# Nanobody changes against a Porphyromonas Txe/YoeB toxin

The target is a Txe/YoeB family addiction module toxin from Porphyromonas.

Target sequence: MFQILFSQRAESDYDFITKNWSQASVRKVIKLLTEIEQDPRVGTGKPEQLKHYKDKEIWSRRIDKKNRLIYSIDNDEVLVILISMIGHYADK

Starting nanobody, numbered sequentially along the chain: ELQLVESGGGLVQAGGSLTVSCAASGRLIEYYTMGWSRQAPGKERELVAGITIGGSTVYADTVKGRFTISRDNAKNTLYLQMNSLKPEDTAMYYCAAGPKSHDFDYLKYWGQGTQVTVSG

All structures and outcomes here are computed rather than measured, so read each effect on binding as a prediction.

1. I53V shortens a CDR2 side chain that rests against target Y14 and I30. Versus the starting design, it is predicted to bind far worse, and is dropped. No reliable pose emerges, but valine may be too short to fill this hydrophobic patch.

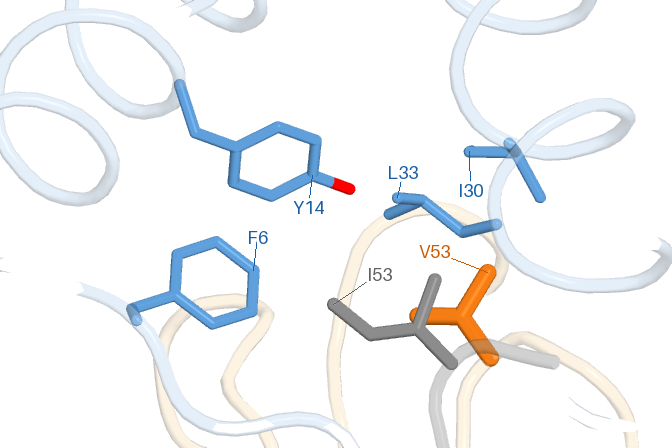
I53V laid onto the earlier pose, with the old side chain gray, the new one orange, and target F6, Y14, I30 and L33 blue. Here and below, any dashes link polar atoms that lie close in one sampled model; a bond that most other predictions lack is treated as absent in the text.

2. K100F replaces a CDR3 lysine that touches target F6 and forms a salt bridge with E11. Relative to the start, it seems to leave predicted binding about the same, and is not kept. The binder shifts, setting the ring against target I4, F6, L33, T34 and E37. The new packing may offset losing the salt bridge and two hydrogen bonds to target E37.

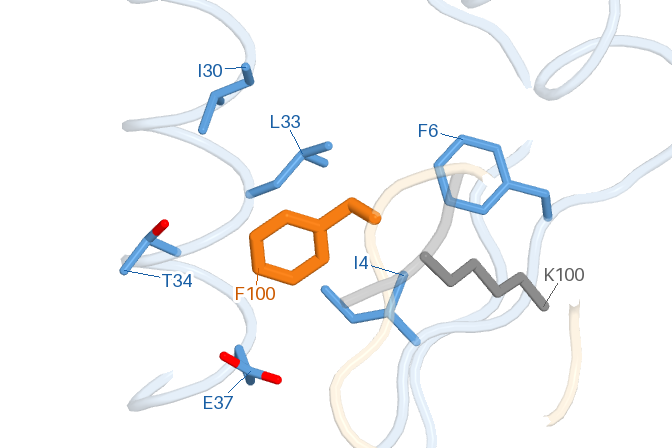
K100F near target I4, F6, L33 and E37, with the old binder laid onto the new pose.

3. Y31A removes a CDR1 ring lying against target T18, V26 and I30, while S56D replaces a CDR2 serine hydrogen-bonded to target E37. The modelled binder is likely looser than the start, so neither stays. Its pose is uncertain; lost packing or repulsion between acids could be responsible.

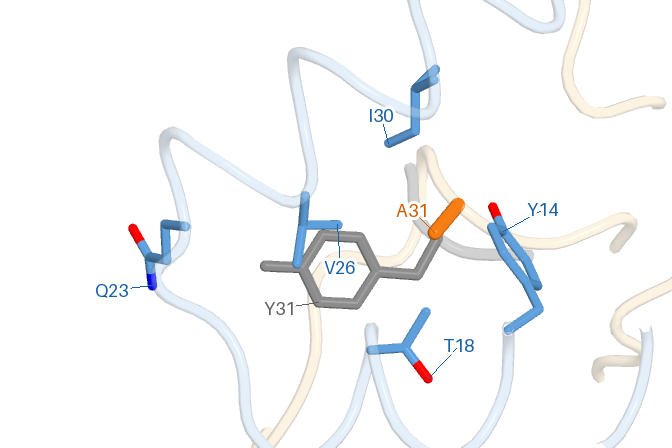
Y31A with target Y14, T18, V26 and I30.

4. G54T adds a side chain where CDR2 only grazes target T34 and E37, and S101G removes one in CDR3 that touches target F6. This design is predicted to bind more tightly than the start and becomes the best design so far. T54 meets target L33 and T34 and hydrogen-bonds to E37, while binder T52 loses its bond to that acid. G101 hardly reaches target F6. Threonine's methyl and hydroxyl plausibly suit this mixed surface, though either change could account for the gain.

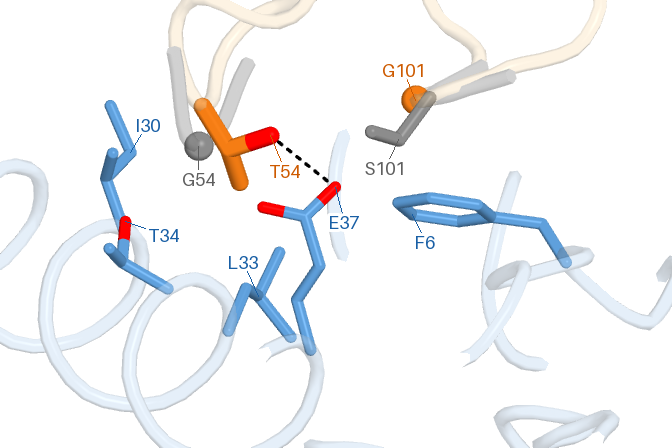
G54T and S101G with target F6, L33, T34 and E37.

5. T54G removes the threonine contacting target L33, T34 and E37, and K100Y replaces the lysine paired with target E11. Together they should make binding far weaker than in the best design so far, and are dropped. The pose shifts, with Y100 against target I4, F6 and L33 and G54 making no lasting contact. The ring apparently cannot repay the combined losses.

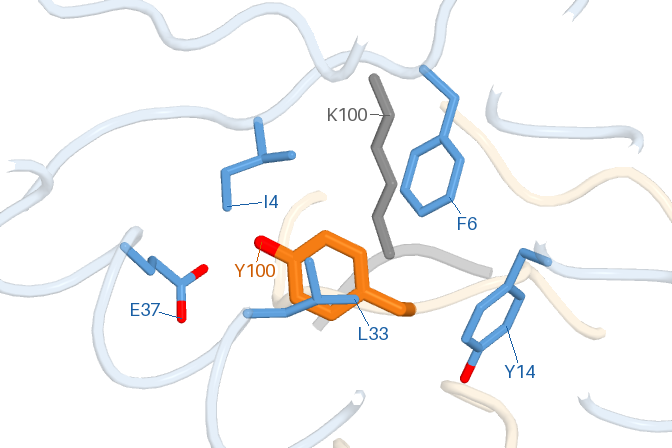
K100Y near target I4, F6 and L33, with the old binder laid onto the new pose.

6. P99M and H102K alter CDR3, where the proline brushes target E11 and Y14 and the histidine touches I4 and hydrogen-bonds to E37. The prediction places the pair about level with the best design so far, which stands. M99 lies along target E11, Y14 and D15, while K102 touches only Q3. A gain at one position may mask a loss at the other.

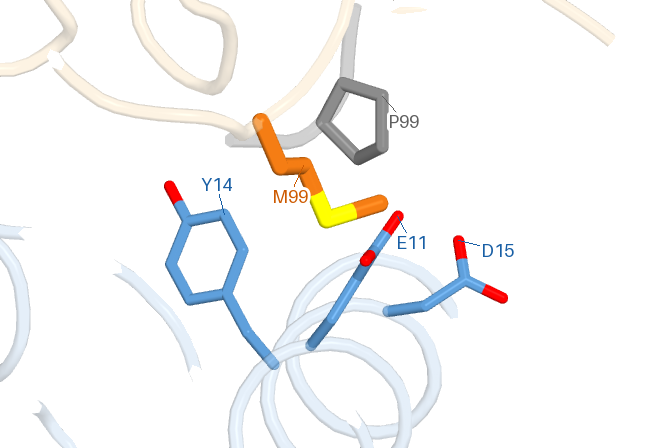
P99M with target E11, Y14 and D15.

7. E30I replaces the CDR1 glutamate that forms a salt bridge with target R27. Versus the best design so far, it is predicted to bind worse, and E30 stays. Isoleucine only skims target R27 and I30, probably too little to replace a charge pair.

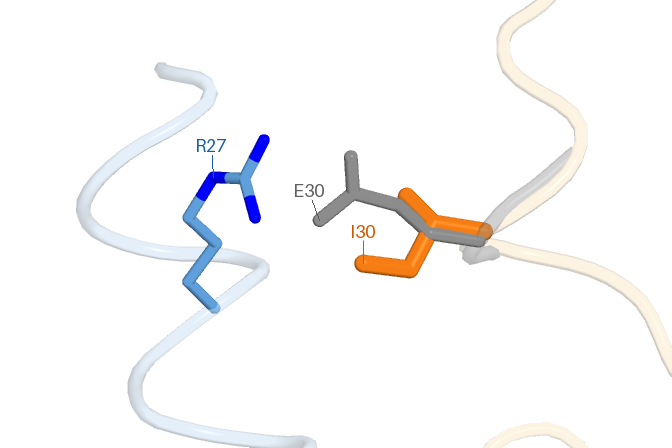
E30I beside target R27.

8. E30R reverses the charge of that same partner of target R27. Relative to the best design so far, it seems to strongly disfavor the modelled complex, and is dropped. There is no dependable pose, but repulsion between arginines would explain why reversing the charge costs more than removing it.

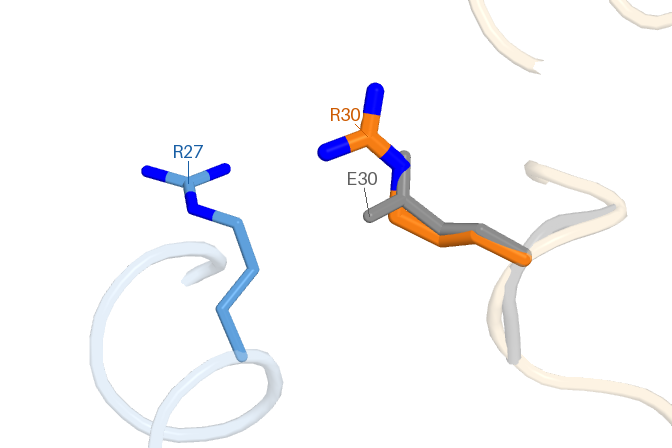
E30R beside target R27.

9. Y31F takes the hydroxyl off a residue that touches target T18 and V26 and bonds through its backbone to Y14. The modelled binder is likely tighter than the best design so far, and the change is kept. F31 retains the backbone hydrogen bond and now lies against target Q23, V26, R27 and I30. Without the polar tip, the ring probably settles better against the nonpolar parts of these helical residues.

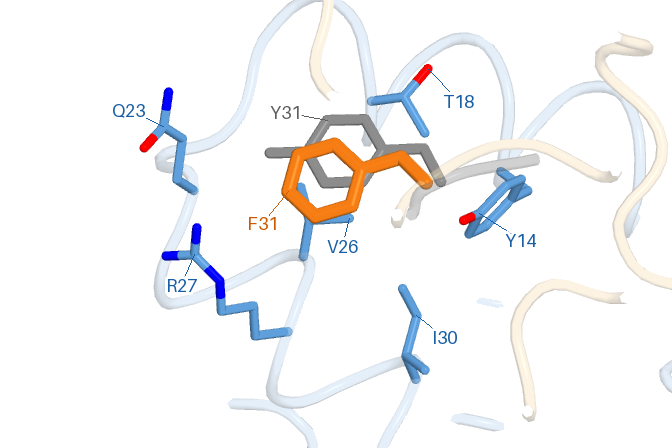
Y31F among target Y14, T18, Q23, V26, R27 and I30.

10. I29V trims a CDR1 residue with no persistent target contact. This design is predicted to bind less tightly than the best design so far, which stands. V29 also stays off the target, and binder F31 loses contact with target R27. Any effect is probably indirect, perhaps through loop shape.

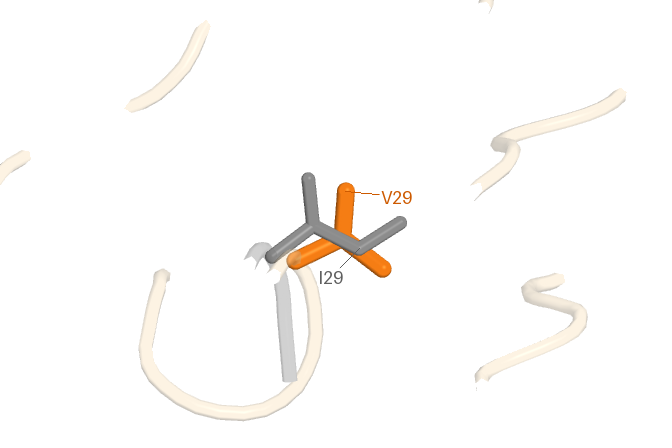
I29V, with no target residue near enough to draw.

11. Y106N swaps a CDR3 ring that makes no stable target contact for a small amide. Adding it to the best design so far should make binding tighter, and it carries forward. N106 does not engage the target either, but binder P99 gains packing with target Y14 and D15, and binder H102 with target Q3. The loop may sit better, though no direct contact explains why.

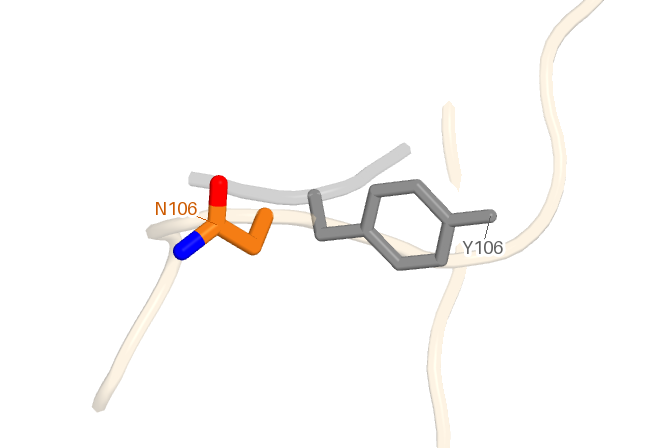
Y106N, with no target residue near enough to draw.

12. G101I puts a branched side chain where glycine lightly brushes target I4 and F6. The prediction places it far below the best design so far, so G101 stays. I101 presses against both residues, but binder H102 loses its backbone-to-backbone hydrogen bond with target I4. The bulk probably keeps CDR3 from pairing with the target strand.

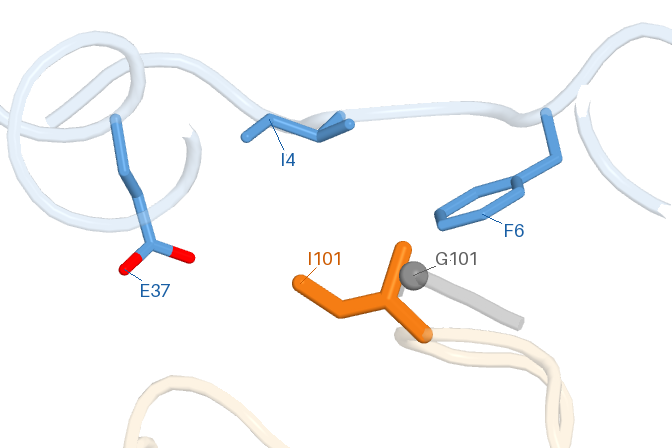
G101I with target I4, F6 and E37.

13. L28F enlarges a CDR1 residue touching target Q23. H102P replaces a histidine that contacts target Q3 and hydrogen-bonds to E37 and the I4 backbone. Versus the best design so far, the pair is predicted to bind far worse, and is dropped. F28 still touches target Q23, whereas P102 keeps only packing with I4. Proline cannot donate hydrogen bonds, making it the likelier cause, although it is not tested alone.

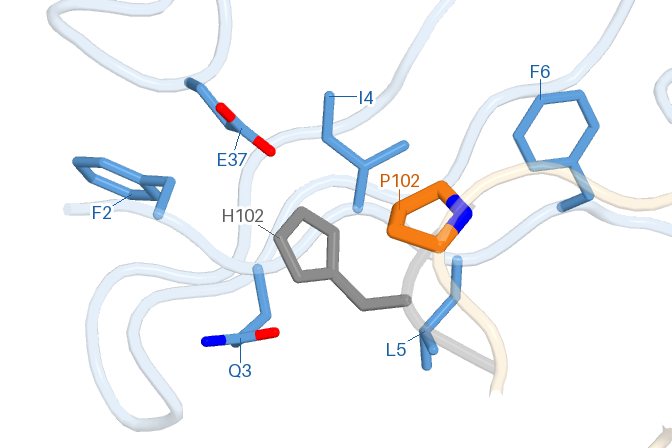
H102P with target Q3, I4, F6 and E37.

14. L28A cuts back the leucine on target Q23, and E30R reverses the charge facing target R27. Relative to the best design so far, they seem to strongly disfavor the modelled complex, and neither stays. The pose is unresolved. Since E30R alone fares similarly, this says little about L28A.

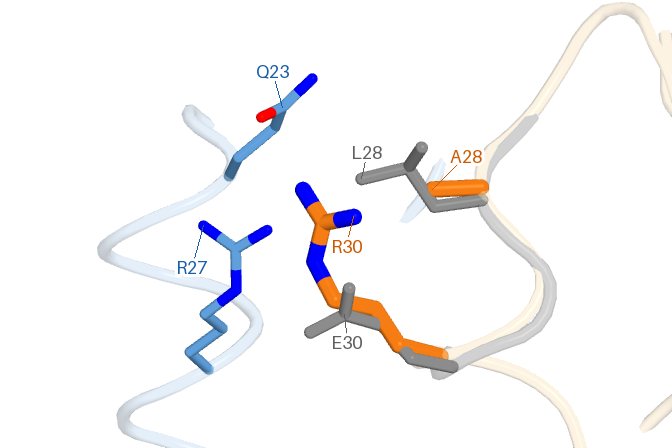
L28A and E30R laid onto the earlier pose, near target Q23 and R27.

15. I53F enlarges the residue against target Y14, and K100M removes the charge paired with target E11. The modelled binder is likely far looser than the best design so far, so both are dropped. F53 contacts target I30 and L33 instead, and M100 touches F6 and E11. Binder K108 switches its salt bridge from target D15 to E11. Poor ring fit, rearranged charge pairs or both may be responsible.

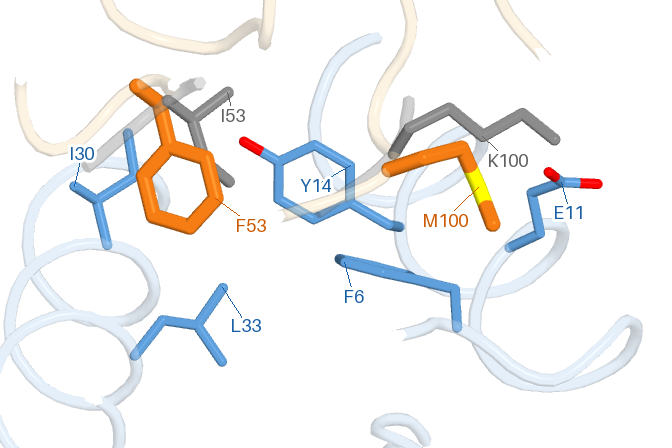
I53F and K100M with target F6, E11, Y14, I30 and L33.

16. R27P replaces the binder's CDR1 arginine lying against target K19, and H102Y replaces the histidine bonded to target I4 and E37. This design is predicted to bind less tightly than the best design so far, and is set aside. P27 has no lasting contact. Y102 still bonds to target E37 but loses the hydrogen bonds to the I4 backbone, and binder K108 loses its bridge to target D15. Either change could contribute.

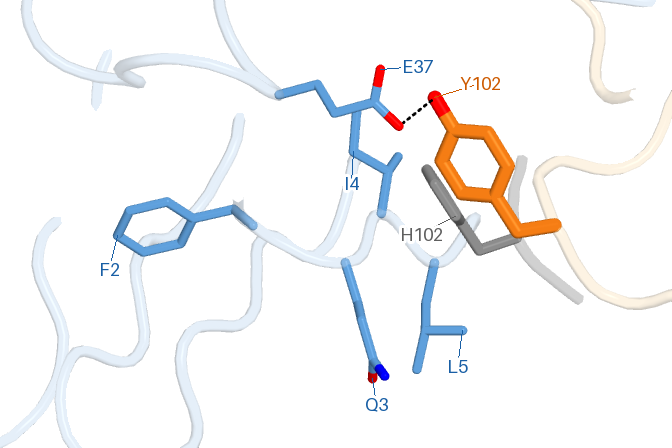
H102Y with target Q3, I4 and E37.

17. K100W replaces the lysine paired with target E11, alongside H102Y at the contact with target Q3, I4 and E37. Adding these to the best design so far should make binding weaker, and neither is kept. W100 touches target E11 without a salt bridge, and the bonds to the I4 backbone and D15 again disappear. The repeated losses point to tyrosine fitting poorly, without isolating it.

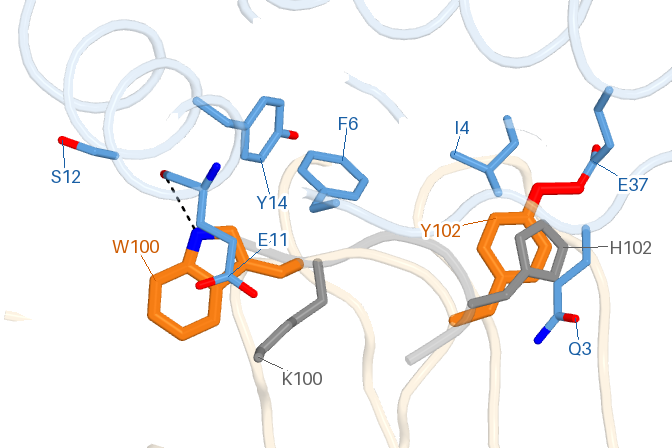
K100W and H102Y with target I4, F6, E11 and E37.

18. I29V returns at its noncontacting CDR1 position, now with S56G, which removes the serine bonded to target E37. The prediction places this pair above the best design so far, and both are kept. Neither new residue holds a target contact, but binder I53 regains target I30, and binder Y109 gains a hydrogen bond to target D15. Since I29V alone fares worse in design 10, glycine may help by letting CDR2 resettle. That earlier design lacks Y106N, however, so the credit is uncertain.

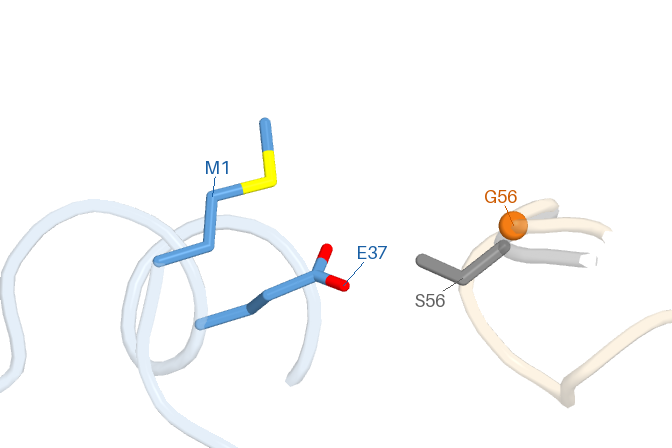
S56G with target M1 and E37.

Design 18 is the best overall and is predicted to bind far better than the start, with a confidently modelled interface. It carries I29V, Y31F, G54T, S56G, S101G and Y106N.

Final sequence: ELQLVESGGGLVQAGGSLTVSCAASGRLVEFYTMGWSRQAPGKERELVAGITITGGTVYADTVKGRFTISRDNAKNTLYLQMNSLKPEDTAMYYCAAGPKGHDFDNLKYWGQGTQVTVSG

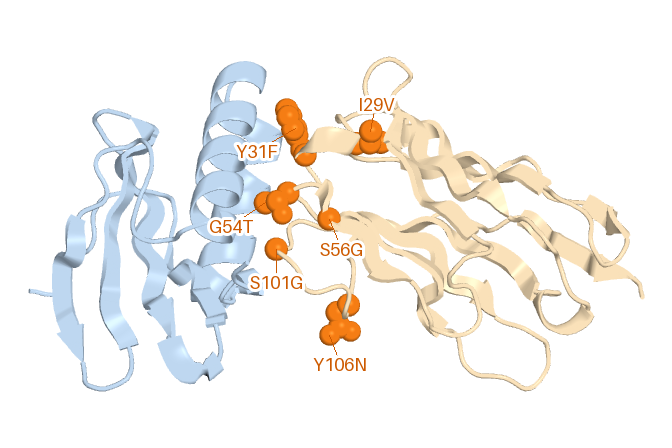
The final complex, with the target pale blue, the binder pale orange, and side chains that differ from the start as orange spheres.

The predictions favor closely fitted hydrophobic side chains on the target's helices: F31 against target V26 and I30, and I53 against Y14, I30 and L33. Beside them, the small polar T54 reaches target L33, T34 and E37. Complementary charges surround this patch, most clearly an acid at binder position 30 facing target R27. Binder K100 and K108 pair with target E11 and D15, although phenylalanine at 100 does about as well in the starting design.

At the target strand, the predictions favor glycine at binder position 101 and histidine at 102, hydrogen-bonded to target E37 and the I4 backbone. Away from direct contact, they favor N106 and the V29 and G56 pair. They argue against a positive charge at 30, a shorter side chain at 53 and bulk at 101. On the less certain evidence of paired changes, they also disfavor phenylalanine at 53 and proline or tyrosine at 102.